Researcher: A leucine on a target loop, near a phenylalanine and a tryptophan, marks this site on a GRAM domain-containing protein from Tremellales.

The target sequence is: MSLNTLSITSMDRFDLLPGEHVLTPRHTADIELKVPATLSGPKRTETADGFLWVTDHRVVFAARTVVAAYDAPPQLESLVIPYTTLLKCTFNLPTFSANHLLISFLPDPELGAASNLPAPGRGSSLEVKIIVGDGAGHGVWKRIEGERQRHEHHRSQGEVLPAYSS

The starting 68-residue minibinder is: SRERQQAIMDRLKTEMLDLYFAFLERYGARGRRYDRLRDLAYELQRLHRAGDYRRFRRVFREFAREAR

The two are predicted to dock like this:
Amino acid sequence: MSLNTLSITSMDRFDLLPGEHVLTPRHTADIELKVPATLSGPKRTETADGFLWVTDHRVVFAARTVVAAYDAPPQLESLVIPYTTLLKCTFNLPTFSANHLLISFLPDPELGAASNLPAPGRGSSLEVKIIVGDGAGHGVWKRIEGERQRHEHHRSQGEVLPAYSS
Amino acid sequence: SRERQQAIMDRLKTEMLDLYFAFLERYGARGRRYDRLRDLAYELQRLHRAGDYRRFRRVFREFAREAR
Repeated sequence: MSLNTLSITSMDRFDLLPGEHVLTPRHTADIELKVPATLSGPKRTETADGFLWVTDHRVVFAARTVVAAYDAPPQLESLVIPYTTLLKCTFNLPTFSANHLLISFLPDPELGAASNLPAPGRGSSLEVKIIVGDGAGHGVWKRIEGERQRHEHHRSQGEVLPAYSS
Repeated sequence: SRERQQAIMDRLKTEMLDLYFAFLERYGARGRRYDRLRDLAYELQRLHRAGDYRRFRRVFREFAREAR
């Protein structure tokens, strides 16, 4: 899981990993990422509107927004959640707000500081809320949950699914 | 067992979401049937979070009947 590390080649594309396939069309989305307080900084909330893709390796968000104000704090530009660190994905129908995905995840331990995210406390996770546009949230949730289960199944059975190259 | 009950409730919640959005596509988000279906969906989510298997199953049957 990493913040602001995505290489975007155009509004419709980002750099794919070796062997990675995009499984959904591009969807519009709004996200809210709550970053817990750490010794190095206070609790903060990152929000953005942009685009969401689901691949066979990860969930990918890229912000539409271009910098306008010039003393503004750092913005959320991208968010990448590999299935290896995606703990849970639920779809919620709240009484008084928009239907949304809620994804629990961990920052990528191999990236460390390069993930741009604090490690949560022991037994805790990070959480992102995603509102998918044009009523596509339910369908997107089903695709993510299917991939999460496929990856969980693959891990429990070793390499049942073929792994092509490193 | 508790793990089996949880797995069943997770599967039925997925089915509930499928039925709910199929209903909205067919009938829209309006009317008395929608209001009742919506309220049942909210209750199912609450019961799922609480782990109340028996009430969840009972309310799900009512939901599925309404969504028809």

How do they meet?

Modeller: All structures and binding changes here are computed predictions, not measurements. The binder's first two helices gather around that leucine, the target's Leu93. The first also reaches the target's Phe91, on a strand, and His138, Trp141 and Lys142, on a helix. Every edit is to the binder, and residues numbered above 68 belong to the target.

Researcher: The first step changes lysine 13 to phenylalanine and glutamine 45 to leucine. Lys13, on the first helix, grazes Phe91 and Asn92. Gln45, on the second, rests against Leu93 and hydrogen-bonds to its backbone. Does the grip weaken or strengthen?

Modeller: It is predicted to weaken, and no reliable pose emerges. Leucine's side chain cannot make that hydrogen bond, though either edit could be responsible.

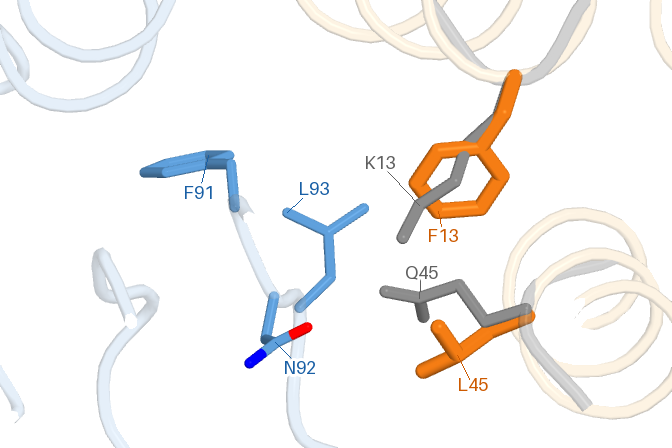
Glutamine 45 to leucine and lysine 13 to phenylalanine are overlaid on the earlier pose, with old side chains gray, new ones orange, and target Phe91, Asn92 and Leu93 blue. Each close-up shows one of several predicted models, with close polar atoms joined by dashes; the text counts only contacts that most of the models share.

Researcher: What do threonine 14 to tryptophan and phenylalanine 21 to glutamine do to the strength of the complex? On the first helix, Thr14 touches Trp141, while Phe21 lies against Phe91, Leu93 and His138.

Modeller: They weaken it in the prediction, leaving the binder's placement uncertain. Tryptophan may crowd Trp141, and polar glutamine probably suits the hydrophobic patch poorly.

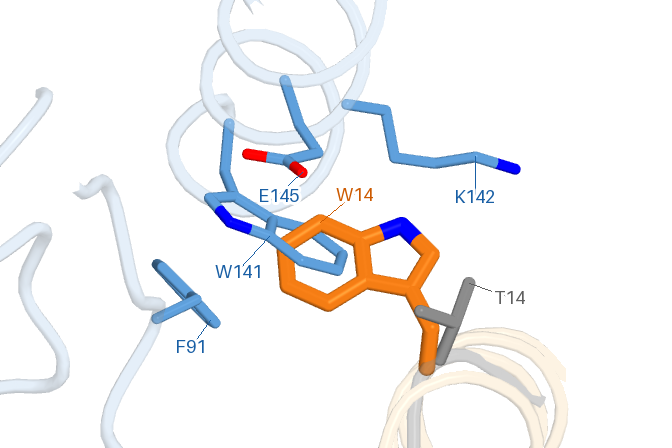
Threonine 14 to tryptophan is overlaid on the earlier pose near target Phe91, Trp141 and Lys142.

Researcher: Do leucine 17 to glutamine, arginine 33 to phenylalanine and glutamine 45 to arginine improve recognition? Leu17, on the first helix, nestles against Phe91, Leu93 and Trp141. On the second, Arg33 has no lasting contact and Gln45 holds Leu93.

Modeller: No, predicted recognition worsens, with no dependable pose. Burying a polar amide among Leu17's hydrophobic partners is one plausible cost.

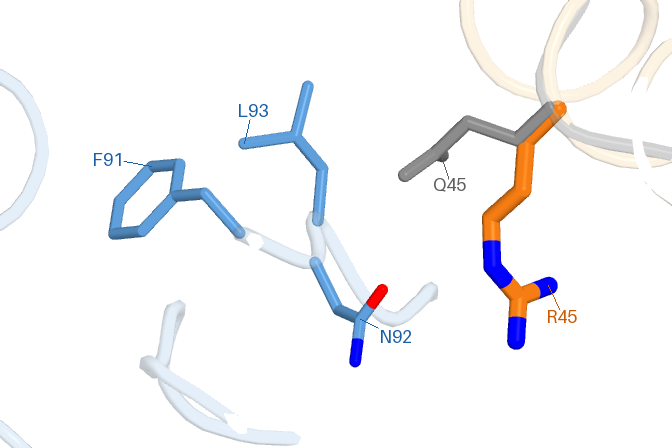
Glutamine 45 to arginine is overlaid on the earlier pose near target Phe91, Asn92 and Leu93.

Researcher: If glutamine 5 to arginine and methionine 9 to leucine were the only differences from the running best, would binding remain the same? Neither first-helix residue steadily touches the target.

Modeller: No, it is expected to decrease, and the pose becomes uncertain. The contacts do not explain why.

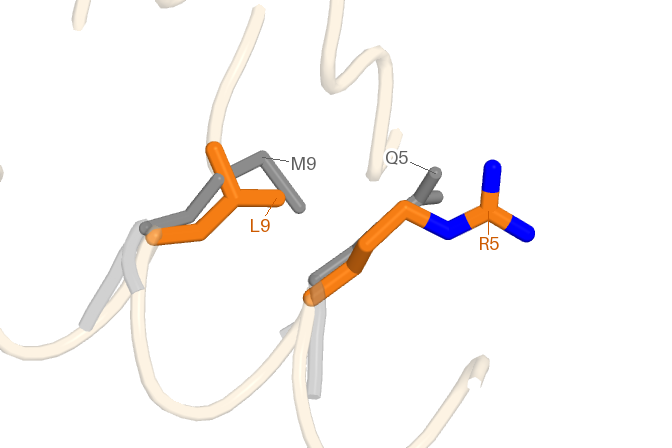
Glutamine 5 to arginine and methionine 9 to leucine are overlaid on the earlier pose, with no target residue nearby.

Researcher: Do lysine 13 to histidine and tyrosine 42 to phenylalanine loosen or tighten the grip? Lys13 brushes Phe91 and Asn92, and Tyr42, on the second helix, leans on Leu93, Pro94 and Thr95.

Modeller: The modelled grip loosens, without a trustworthy pose. Histidine has less reach than lysine and phenylalanine lacks tyrosine's hydroxyl, so either might matter.

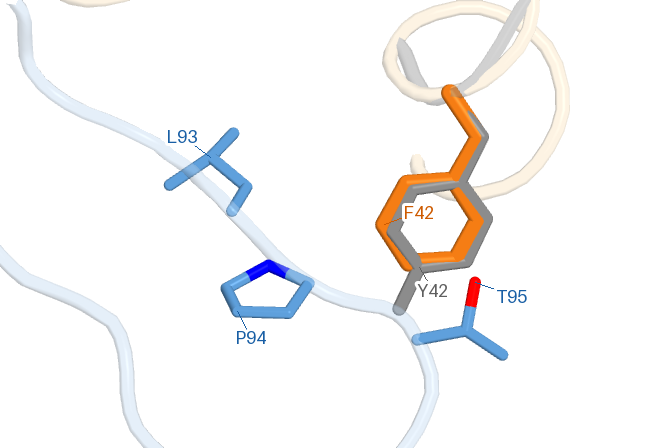
Tyrosine 42 to phenylalanine is overlaid on the earlier pose near target Leu93, Pro94 and Thr95.

Researcher: What do phenylalanine 21 to tryptophan and glutamine 45 to valine do to the complex? Phe21 meets Phe91, Leu93 and His138, and Gln45 bonds to Leu93's backbone.

Modeller: They are predicted to weaken it, and the docking is unresolved. The larger ring may not fit, while valine gives up the bonding amide and favors helices less.

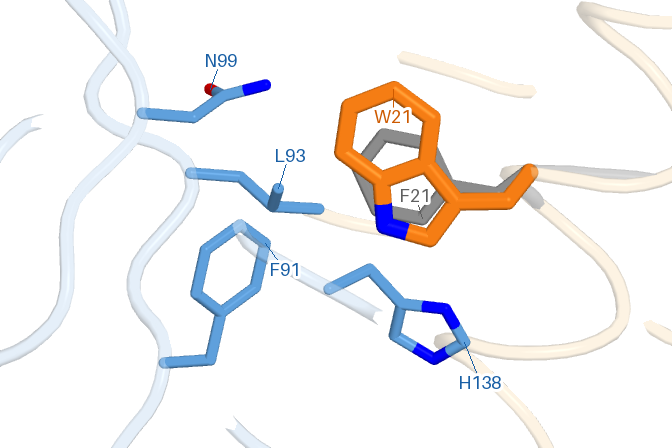
Phenylalanine 21 to tryptophan is overlaid on the earlier pose near target Phe91, Leu93 and His138.

Researcher: Do tyrosine 42 to phenylalanine and glutamine 45 to lysine improve recognition? Both original residues touch the Leu93 loop.

Modeller: No, computed recognition worsens, with no clear placement. Lysine can donate hydrogen bonds but cannot accept them as glutamine does, which may matter beside that backbone. The tyrosine edit could also contribute.

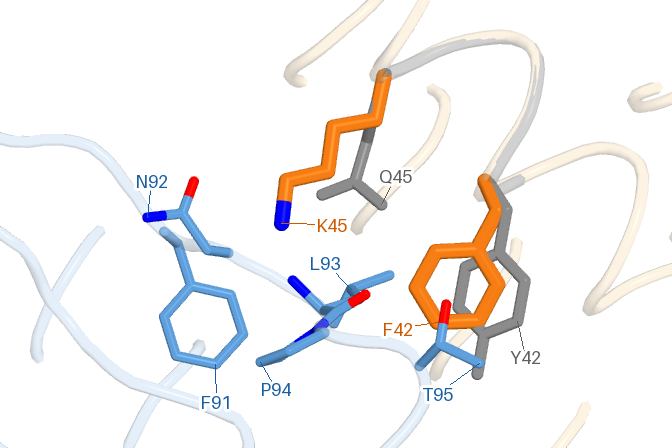
Tyrosine 42 to phenylalanine and glutamine 45 to lysine are overlaid on the earlier pose along target Phe91 through Thr95.

Researcher: With leucine 17 to alanine and tyrosine 42 to leucine, would binding stay the same? Leu17 contacts Phe91, Leu93 and Trp141, and Tyr42 lies along the loop.

Modeller: No, predicted binding decreases, and no firm pose results. Alanine may leave a hollow at the hydrophobic centre, though its effect is not isolated.

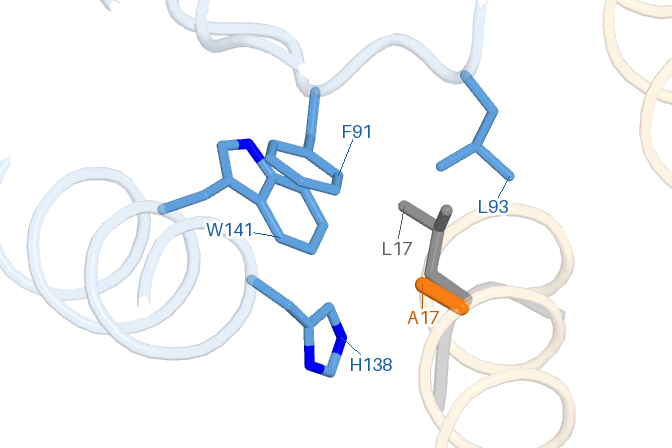
Leucine 17 to alanine is overlaid on the earlier pose near target Phe91, Leu93 and Trp141.

Researcher: The running best is still the starting design, where Lys13 only skims Phe91 and Asn92. Does lysine 13 to arginine weaken or strengthen the grip?

Modeller: It greatly strengthens the predicted grip, and this becomes the running best. Arg13 hydrogen-bonds to Asn92 and to the backbone of Phe91. Its broad guanidinium group offers several donors, which probably lets it engage the strand where lysine does not.

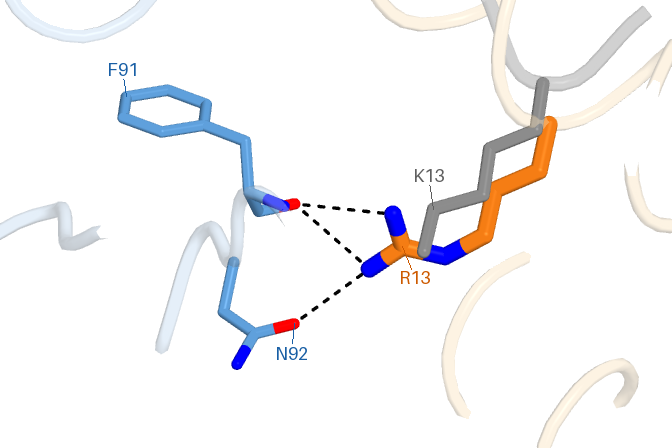
Lysine 13 to arginine is shown beside target Phe91 and Asn92.

Researcher: What do tyrosine 42 to valine, arginine 54 to aspartate and glutamate 66 to leucine do to the complex? Tyr42 now touches Leu93 and Thr95. The others, on the third helix, have no regular target partner.

Modeller: They strengthen the modelled complex, and all three carry forward. Val42 only grazes Leu93, Pro94 and Thr95, but the binder's Arg38 now settles against Leu93 and hydrogen-bonds to Asn99 and Pro94's backbone. The smaller valine may make room for it, although no single edit can take the credit.

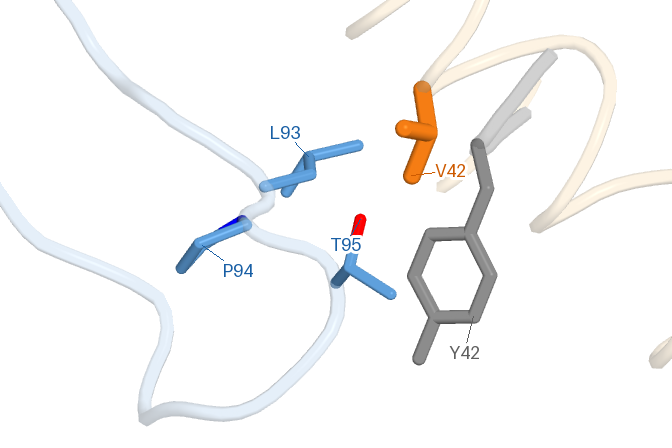
Tyrosine 42 to valine is shown beside target Leu93, Pro94 and Thr95.

Researcher: Do leucine 24 to glutamine, on the first helix, and aspartate 39 to alanine, on the second, improve recognition? Neither original residue keeps contact with the target.

Modeller: Yes, predicted recognition improves, and both join the running best. Neither new residue has a steady target partner, so contacts offer no explanation. Alanine might stabilize the helix beside Arg38.

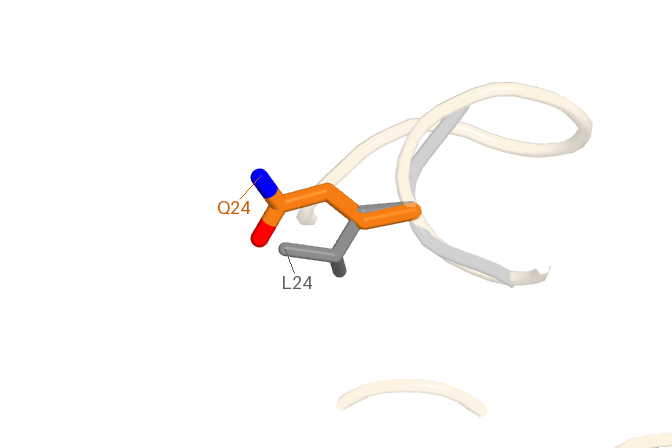
Leucine 24 to glutamine is shown with no target residue close enough to draw.

Researcher: Asp18, on the first helix, hydrogen-bonds to His138 and forms a salt bridge with Lys142. If aspartate 18 to alanine were the only difference, would binding remain the same?

Modeller: No, it is expected to fall sharply, with no reliable pose. Alanine can make neither interaction, which suggests that the carboxylate anchors the binder to the target's helix.

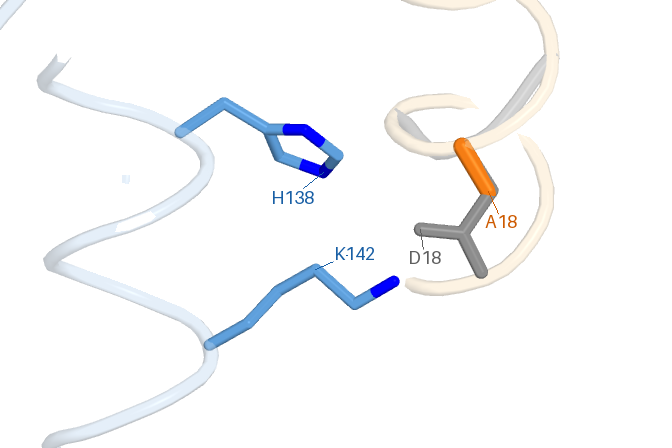
Aspartate 18 to alanine is overlaid on the earlier pose near target His138 and Lys142.

Researcher: Do aspartate 18 to isoleucine and glutamine 45 to lysine weaken or strengthen the grip? Asp18 pairs with His138 and Lys142, and Gln45 with Leu93.

Modeller: The computed grip is far weaker, and the placement is doubtful. This step probably disrupts polar links to both the target's helix and its loop.

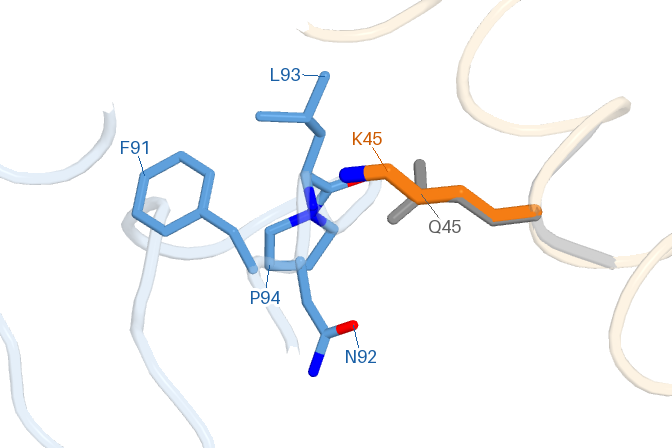
Glutamine 45 to lysine is overlaid on the earlier pose along target Phe91 through Pro94.

Researcher: What do leucine 17 to isoleucine, aspartate 18 to asparagine and phenylalanine 21 to methionine do to the complex? Leu17 and Phe21 share Phe91 and Leu93, reaching Trp141 and His138 respectively, while Asp18 holds His138 and Lys142.

Modeller: They weaken it greatly in the prediction. Ile17 keeps the same partners. Asn18 still bonds to His138 but loses the salt bridge, and Met21 touches only His138. Both the lost charge and the lost ring are plausible causes.

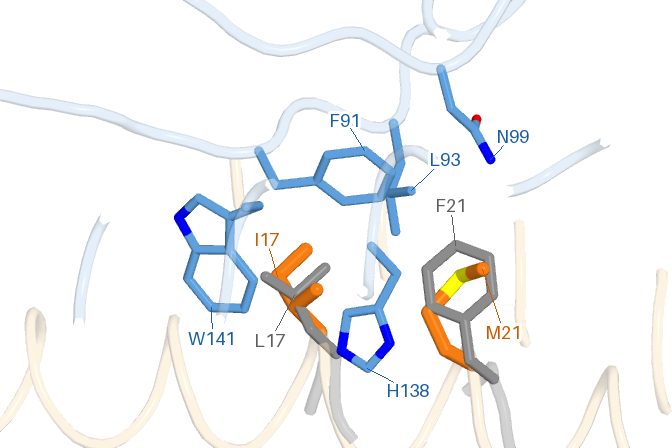
Leucine 17 to isoleucine and phenylalanine 21 to methionine are shown near target Phe91, Leu93, His138 and Trp141.

Researcher: Do tyrosine 20 to valine, phenylalanine 21 to methionine and arginine 38 to lysine improve recognition? All the original residues touch Leu93. Phe21 also meets Phe91 and His138, and Arg38 bonds to Pro94 and Asn99.

Modeller: No, modelled recognition is far worse. Val20 and Met21 retain their predecessors' partners, and Lys38 keeps Leu93 and Pro94 but loses the bond to Asn99. That loss, or a looser fit without the aromatic rings, may account for it.

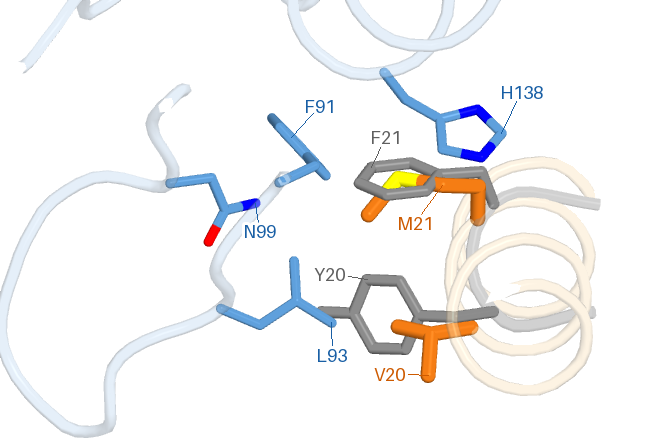
Phenylalanine 21 to methionine and tyrosine 20 to valine are shown near target Phe91, Leu93, Asn99 and His138.

Researcher: With phenylalanine 21 to lysine and glutamine 45 to leucine, would binding stay the same? Phe21 covers Phe91, Leu93 and His138, and Gln45 bonds to Leu93's backbone.

Modeller: No, predicted binding drops steeply, without a settled pose. A charge in the hydrophobic patch and a missing hydrogen bond could both be costly.

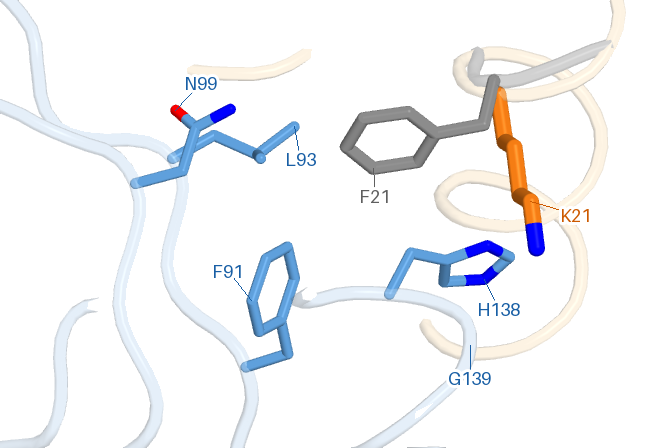
Phenylalanine 21 to lysine is overlaid on the earlier pose near target Phe91, Leu93 and His138.

Researcher: Does phenylalanine 21 to leucine alone, replacing the ring against Phe91, Leu93 and His138, loosen or tighten the grip?

Modeller: The predicted grip loosens greatly, and the pose is uncertain. Hydrophobicity alone seems insufficient here, and the site probably prefers phenylalanine's size and flat shape.

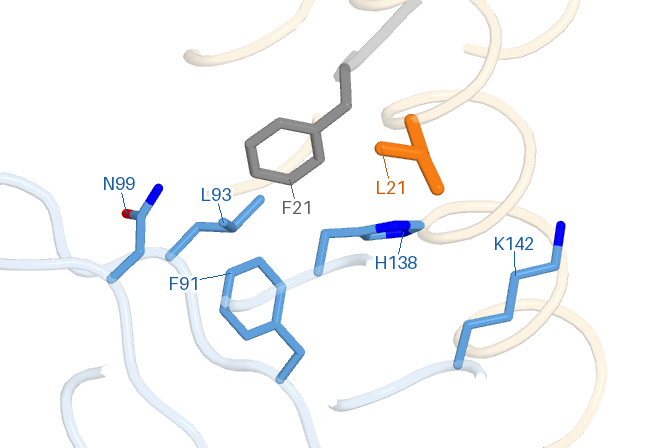
Phenylalanine 21 to leucine is shown near target Phe91, Leu93 and His138.

Researcher: Which design is best overall?

Modeller: The one from the eleventh step, with a confidently modelled interface and far better predicted binding than the start. It carries lysine 13 to arginine, leucine 24 to glutamine, aspartate 39 to alanine, tyrosine 42 to valine, arginine 54 to aspartate and glutamate 66 to leucine.

Its sequence is: SRERQQAIMDRLRTEMLDLYFAFQERYGARGRRYDRLRALAVELQRLHRAGDYDRFRRVFREFARLAR

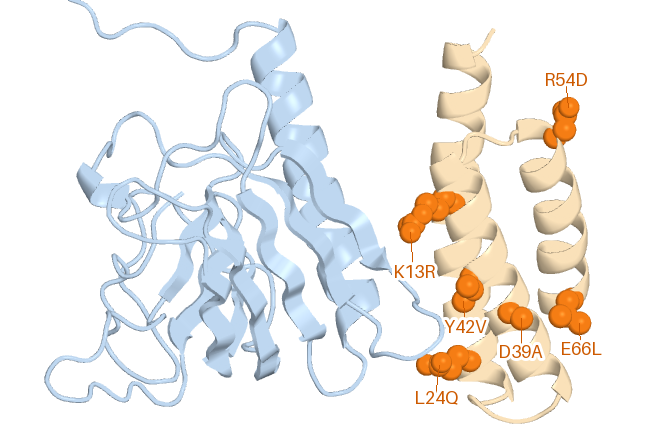
The final complex shows the target in pale blue and the binder in pale orange, with side chains that differ from the start as orange spheres.

Researcher: What does this target want from a binder?

Modeller: The predictions favor a close-fitting hydrophobic centre ringed by polar links. The binder's Leu17 and Phe21 cover the target's Phe91 and Leu93, flanked by Thr14 against Trp141 and Tyr20 against Leu93. Around them, Arg13 bonds to the target's strand, acidic Asp18 pairs with His138 and Lys142, and Arg38 and Gln45 bond to the loop's backbone, with Arg38 also reaching Asn99. A small residue at binder position 42 may help Arg38 get there.

The clearest evidence, from single edits, favors arginine at 13, aspartate at 18 and phenylalanine at 21. The predictions argue against removing that carboxylate or replacing that ring, even with leucine. More tentatively, since those edits come in combinations, they also discourage a small or polar residue at 17 and the loss of glutamine at 45.